# Reading a nanobody interface, one mutant at a time

The surface this nanobody covers is mostly beta strand, with aromatic side chains lying among charged ones. It belongs to a single-stranded DNA-binding protein from a Chloroflexota bacterium. All structures and binding effects described here come from computation, and none has been measured.

Target sequence: MRQRSYSMFFQVQAFGKVERDPELHIAKDGTPFSEFSLAVTKKRCVEDVTIWLFCYAWGGQAETIKRSVTEGSMLFVQGDFTPHRYTTEDGKQGLSLEVNVEKFSFVDGSKLQGNGQQLCEL

Starting nanobody: QVQLVETGGGLVQPGGSLKLSCAASGSIDSFRSMGWYRQAPGKQRELVATMFILLDIASEDSVKGRFTISRDNAKNTVYLQMNSLKPEDTAVYYCNARSLSEPNKEYWGQGTQVTVSS

Predicted structure:
Amino acid sequence: MRQRSYSMFFQVQAFGKVERDPELHIAKDGTPFSEFSLAVTKKRCVEDVTIWLFCYAWGGQAETIKRSVTEGSMLFVQGDFTPHRYTTEDGKQGLSLEVNVEKFSFVDGSKLQGNGQQLCEL
Amino acid sequence: QVQLVETGGGLVQPGGSLKLSCAASGSIDSFRSMGWYRQAPGKQRELVATMFILLDIASEDSVKGRFTISRDNAKNTVYLQMNSLKPEDTAVYYCNARSLSEPNKEYWGQGTQVTVSS
Repeated sequence: MRQRSYSMFFQVQAFGKVERDPELHIAKDGTPFSEFSLAVTKKRCVEDVTIWLFCYAWGGQAETIKRSVTEGSMLFVQGDFTPHRYTTEDGKQGLSLEVNVEKFSFVDGSKLQGNGQQLCEL
Repeated sequence: QVQLVETGGGLVQPGGSLKLSCAASGSIDSFRSMGWYRQAPGKQRELVATMFILLDIASEDSVKGRFTISRDNAKNTVYLQMNSLKPEDTAVYYCNARSLSEPNKEYWGQGTQVTVSS
């Protein structure tokens, strides 16, 4: 019986707002790399909840993001999710929500289809 | 609260080398990234190099392999080794760190002058 390699994964999909202009970087091996923060705000009857995703993109997608994405852009992203635990200087525990982007799309409004995404009306 | 202190700037002849240091007042494992920016007189500040702490990735964005970013976790310090310096590298070099806990929060050092002149 031959031994096999396994690749486990955890992916997420999110639709949110880019909070600042993405930066483009060149890794040591020459691969383009871009990073940006995505804010996902869920409307609630009492208060809104914002979830922050720290997104990274590679290669041609990184270059496309740098050329066309700006602060305020609405993006769909899909990719591998990695939570990262850290300890702040004052000893508190934190969790960074990180997405290695495999696919993204712009949402420029005119292409959206749906019967309205219902928010709390009260 | 977080302080970043740059050292190692100075005057150097073309072709020379300098090593900049940026020491953080706390653990650099609490940052998403630490990096170097520079600003020459009359120009916009530009990104030079970044160390992405979580991803353990170094990048060299504007200097075509002449500068290398590295880190020493025990000293909570990142370094910028600058080789083959040219007059156009003359600028104030700033250390930057981006928070893991507050997505829009970043910290800046006061900067260190690098002057390359013949």

Residues are numbered sequentially along each chain, without an antibody numbering scheme, and CDR1 to CDR3 are the nanobody's binding loops. Every mutation is in the binder, and each mutant is built on and compared with the baseline, the best design so far.

## Mutant 1

Q: Thr50 in CDR2 grazes target His25, and Glu106 in CDR3 forms a salt bridge with target Arg20. What follows from Thr50 to Lys with Glu106 to Asp?

A: Predicted binding is stronger, and both mutations enter the baseline. Lys50 lies against target His25 and pairs with target Glu23, while Asp106 keeps the existing bridge. The added charge pair is a plausible reason, though neither mutation is tested alone.

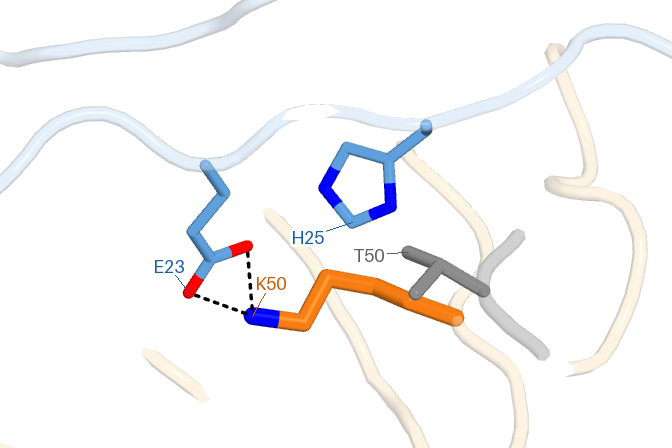
Thr50 to Lys near target Glu23 and His25, with the old side chain gray, the new one orange and target residues blue. Here and below, any dashes link polar atoms that lie close in one sampled model; some don't hold up in repeat predictions, and the text doesn't count them.

## Mutant 2

Q: In CDR3, Arg98 pairs with target Glu23 beside target Arg20, and the Ser101 backbone hydrogen-bonds to target Tyr86. How do Arg98 to Asp and Ser101 to Tyr fare?

A: They are expected to hurt. Tyr101 meets target Tyr86 and Thr88, but Asp98 gives up its salt bridge and sits near negative target Glu35. Binder Asp106 also loses its bridge, so poorer charge matching may be responsible.

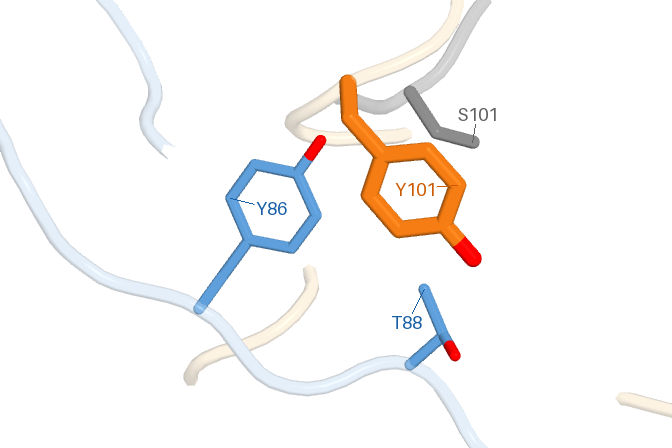
Ser101 to Tyr beside target Tyr86 and Thr88.

## Mutant 3

Q: Asp29 and Ser30 in CDR1 only brush target Tyr86 and Thr87, respectively. What about Asp29 to Gly with Ser30 to Asp?

A: Predicted binding is weaker. Gly29 has no lasting contact, while Asp30 touches target Thr88 and hydrogen-bonds to the backbone of target Glu89. Glycine may loosen the loop, or the new acid may sit poorly near a glutamate.

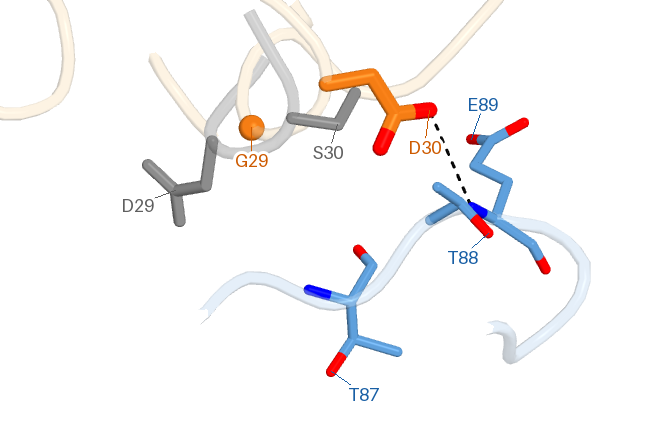
Asp29 to Gly and Ser30 to Asp, with target Thr87, Thr88 and Glu89.

## Mutant 4

Q: In CDR2, Leu54 rests on target His84 and Ser59 on target His25. What do Leu54 to Gln and Ser59 to Tyr do?

A: The pair is expected to hurt. Gln54 adds a hydrogen bond to target His84, but Tyr59 and binder Lys50 both lose contact with target His25. Tyrosine may be too bulky there.

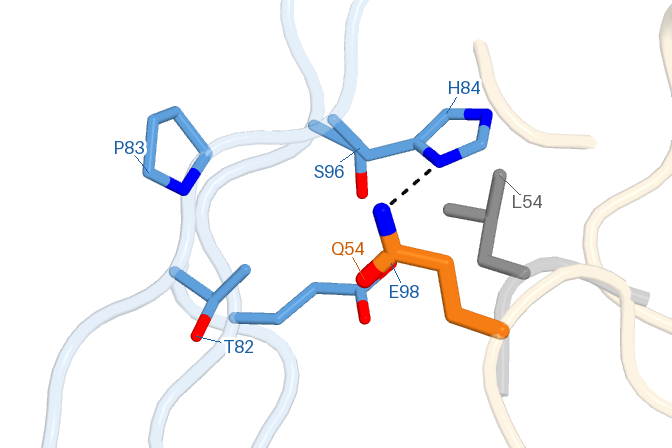
Leu54 to Gln among target Thr82, Pro83, His84, Ser96 and Glu98.

## Mutant 5

Q: Ser59 touches target His25, and the Ser101 backbone bonds to target Tyr86. What if Ser59 to Tyr comes with Ser101 to Thr?

A: Predicted binding is much weaker. Thr101 touches target Tyr86 without the hydrogen bond, the same contacts with target His25 disappear, and binder Ile57 leaves target Trp58. Disturbing two loops at once may explain the large drop.

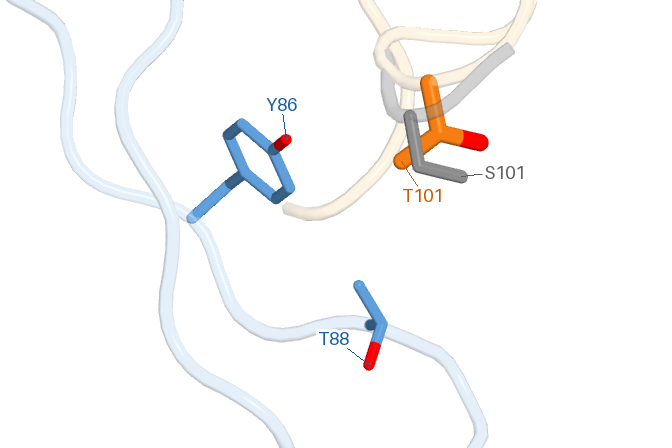
Ser101 to Thr beside target Tyr86 and Thr88.

## Mutant 6

Q: Ala58 in CDR2 skims target Ile26, Ala27 and Lys28, while Leu100 in CDR3 touches target Tyr86 and bonds to it through the backbone. What comes of Ala58 to Ser with Leu100 to Pro?

A: This combination is expected to help, and it becomes the baseline. Ser58 stays peripheral, while Pro100 nestles against target Phe54, Tyr86 and Ser96. Proline's ring may fill this site and stiffen the loop, although serine could also contribute.

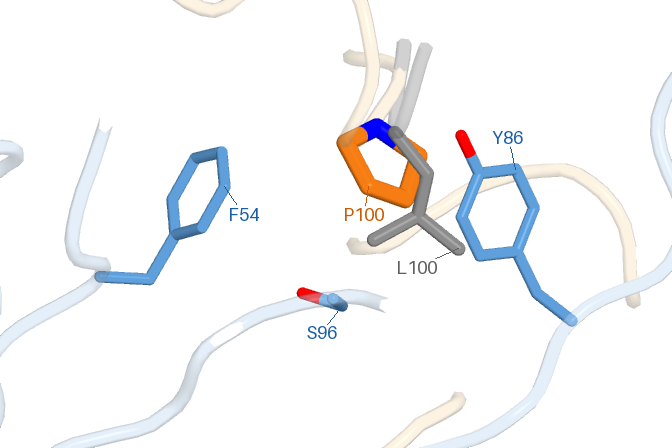
Leu100 to Pro with target Phe54, Tyr86 and Ser96.

## Mutant 7

Q: Arg32 in CDR1 forms salt bridges with target Glu35 and Glu98 and leans on target Phe54. What does Arg32 to Ser do?

A: It is expected to hurt badly. Serine loses the bridges and hardly reaches the ring. This lone mutation suggests that the acidic patch needs a long, positive side chain.

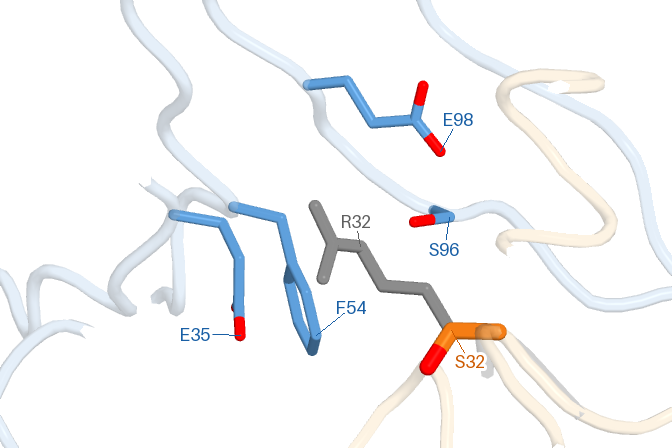
Arg32 to Ser with target Glu35, Phe54, Ser96 and Glu98.

## Mutant 8

Q: Pro103 in CDR3 sits against target Trp52 and Phe54, its backbone bonded to target Arg20. How does Pro103 to Arg compare?

A: Predicted binding is weaker. Of those partners, Arg103 keeps only target Trp52, and binder Arg32 loses its bridge to target Glu35. A compact ring probably fits this aromatic patch better than a flexible chain.

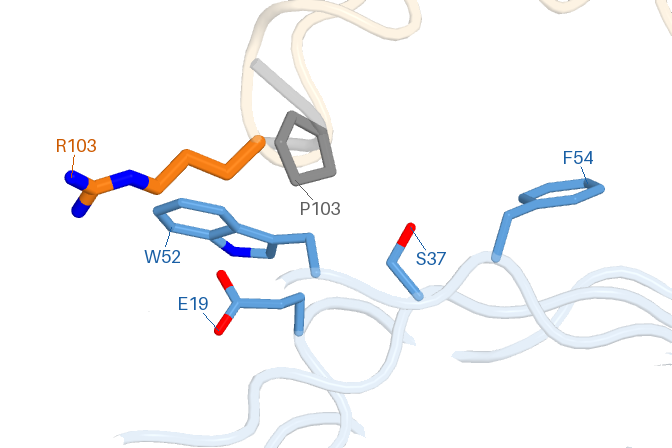
Pro103 to Arg with target Glu19, Ser37, Trp52 and Phe54.

## Mutant 9

Q: Ser59 contacts target His25, and Lys105 in CDR3 grazes target Arg20. What happens with Ser59 to Asp and Lys105 to Gly?

A: Together they are expected to hurt. Asp59 gains hydrogen bonds to target His25 and the target Ile26 backbone, but Gly105 makes no stable contact and binder Leu54 loses contacts. The cause is unclear, though new hydrogen bonds do not always repay the cost of stripping water from a charge.

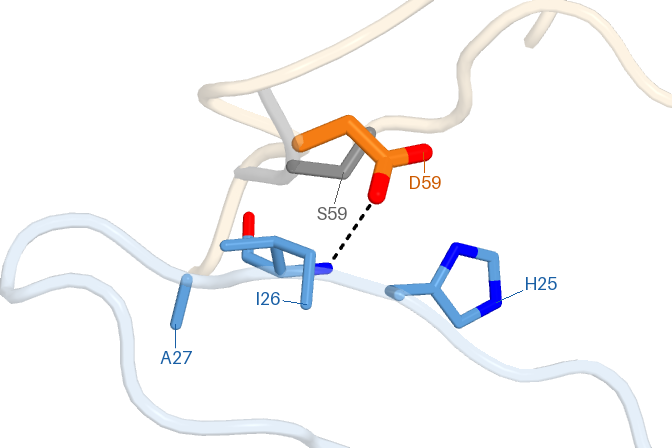
Ser59 to Asp beside target His25, Ile26 and Ala27.

## Mutant 10

Q: Phe52 in CDR2 covers target His25, Phe33 and Glu35, while Ser58 skims target Ile26 through Lys28. Where do Phe52 to Leu and Ser58 to Ala lead?

A: Predicted binding is about the same, so the baseline stands. Leu52 retains only target Phe33, and Ala58 remains marginal. A new bridge from binder Lys50 to target Glu35 may offset the lost packing.

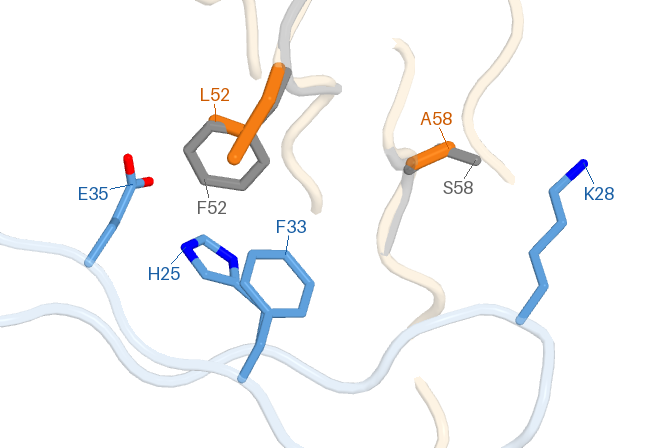
Phe52 to Leu and Ser58 to Ala, with target His25, Lys28, Phe33 and Glu35.

## Mutant 11

Q: Leu55 in CDR2 touches target Phe33, Tyr56, His84 and Glu98, and binder Arg98 pairs with target Glu23. What about Leu55 to Arg with Arg98 to Gln?

A: Little changes in predicted binding, and neither mutation is kept. Arg55 bridges to target Glu98 and hydrogen-bonds to target Thr82 and Asn100. Binder Gln98 and Arg32 each lose a salt bridge, so gains and losses may cancel.

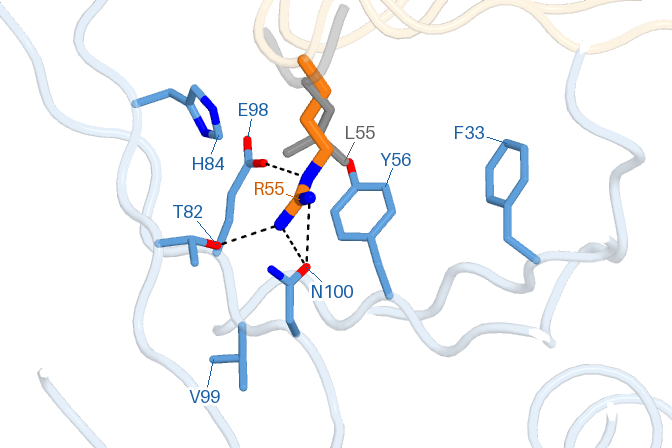
Leu55 to Arg amid target residues including Tyr56, Thr82, His84, Glu98 and Asn100.

## Mutant 12

Q: Asn104 in CDR3 hydrogen-bonds to target Glu19. What is the effect of Asn104 to Thr?

A: Predicted binding is stronger, and Thr104 joins the baseline. It trades the hydrogen bond for packing against target Glu19 and Trp52. Its methyl group probably gains more beside tryptophan than the polar contact offers in competition with water.

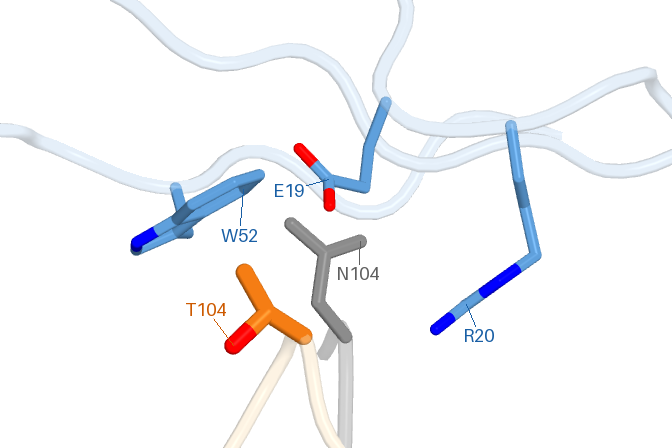
Asn104 to Thr with target Glu19, Arg20 and Trp52.

## Mutant 13

Q: Ser58 now rests on target Lys28, and Pro103 on target Trp52 and Phe54. How do Ser58 to Gln and Pro103 to Ile fare?

A: Predicted binding is far weaker. Gln58 keeps its neighbor, while Ile103 picks up target Ser37 but loses target Phe54. Binder Arg32 again loses its bridge to target Glu35. Hydrophobicity alone may not replace proline's shape, though glutamine could share the blame.

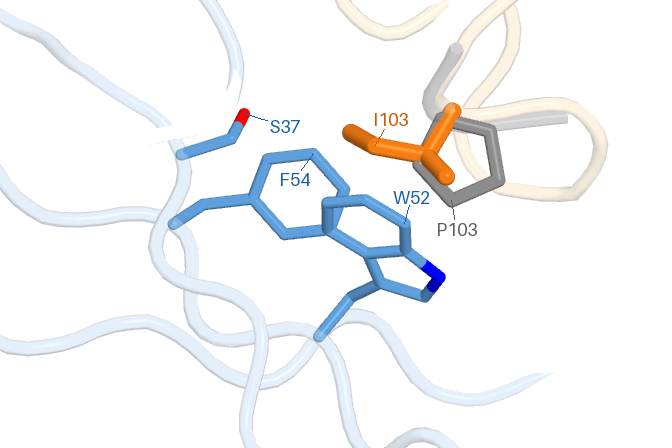
Pro103 to Ile with target Ser37, Trp52 and Phe54.

## Mutant 14

Q: Binder Phe52 lies across target His25, Phe33 and Glu35. What does Phe52 to Gln bring?

A: It is expected to hurt. Gln52 keeps target Phe33 and hydrogen-bonds to target Glu35, but leaves target His25. Leucine also loses that contact in mutant 10, so the likelier problem is a polar group at a site that prefers a hydrophobic one.

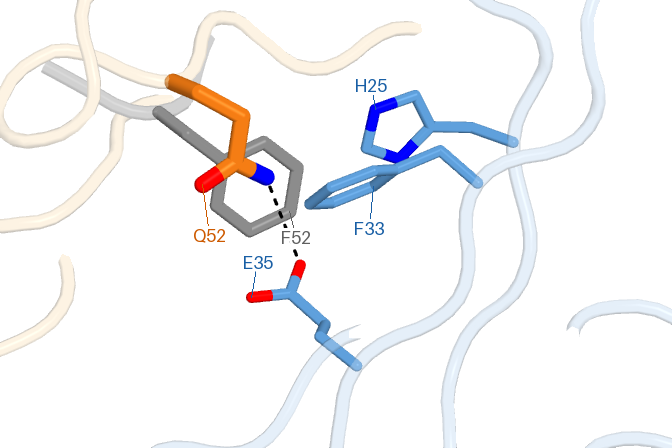
Phe52 to Gln with target His25, Phe33 and Glu35.

## Mutant 15

Q: Ser30 now touches target Thr88. What follows from Ser30 to Ala?

A: Predicted binding is essentially unchanged, and the baseline keeps serine. Alanine makes the same contact, suggesting that the hydroxyl adds little.

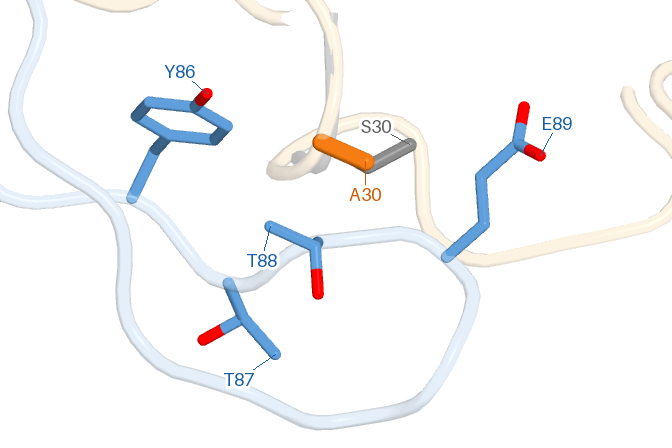
Ser30 to Ala beside target Tyr86, Thr87, Thr88 and Glu89.

## Mutant 16

Q: Pro103 meets target Trp52 and Phe54, and Asp106 pairs with target Arg20. What results from Pro103 to Glu with Asp106 to Trp?

A: Weaker binding is predicted. Glu103 takes over the bridge to target Arg20 and bonds to target Ser37, while Trp106 simply lies against that arginine. Position 103 once more loses target Phe54, a plausible cost, though the two mutations cannot be separated.

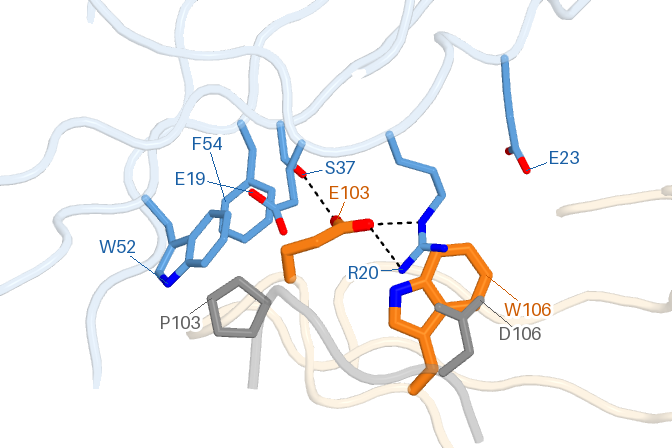
Pro103 to Glu and Asp106 to Trp, with target residues including Arg20, Ser37, Trp52 and Phe54.

## The resulting design

The best design is mutant 12, carrying Thr50 to Lys, Ala58 to Ser, Leu100 to Pro, Asn104 to Thr and Glu106 to Asp. Its predicted binding is much stronger than the starting nanobody's, with moderate confidence in the modelled interface.

Final sequence: QVQLVETGGGLVQPGGSLKLSCAASGSIDSFRSMGWYRQAPGKQRELVAKMFILLDISSEDSVKGRFTISRDNAKNTVYLQMNSLKPEDTAVYYCNARSPSEPTKDYWGQGTQVTVSS

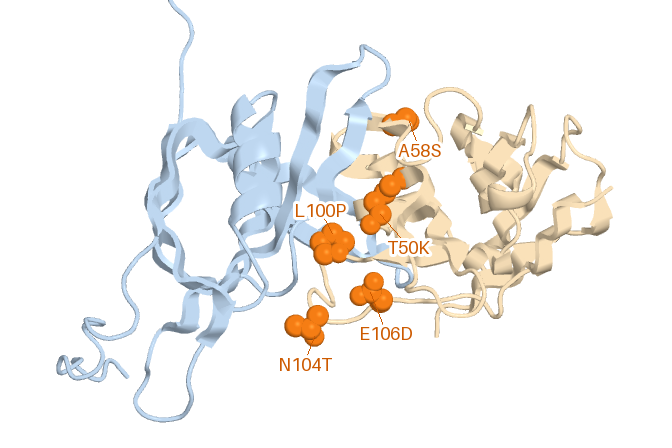
The final complex, with the target pale blue, the binder pale orange and side chains that differ from the start as orange spheres.

## What this target wants

The predictions favor long, positive side chains facing the target's glutamates. Binder Arg32, reaching target Glu35 and Glu98, has the clearest support, while binder Lys50 and Arg98 pair with target Glu23. An acid at binder position 106 complements target Arg20.

Against the aromatic patches, they favor well-fitted nonpolar surface: binder Pro100 and Pro103 on target Phe54, binder Thr104 on target Trp52, and phenylalanine or perhaps leucine at binder position 52 on target Phe33.

In the binder, they discourage shortening Arg32, replacing Pro103 or making position 52 polar. An acid at position 98 and tyrosine or aspartate at position 59 also look unfavorable, though only paired mutations test them. Extra hydrogen bonds are a poor guide to predicted binding here when they come at the expense of existing packing or salt bridges.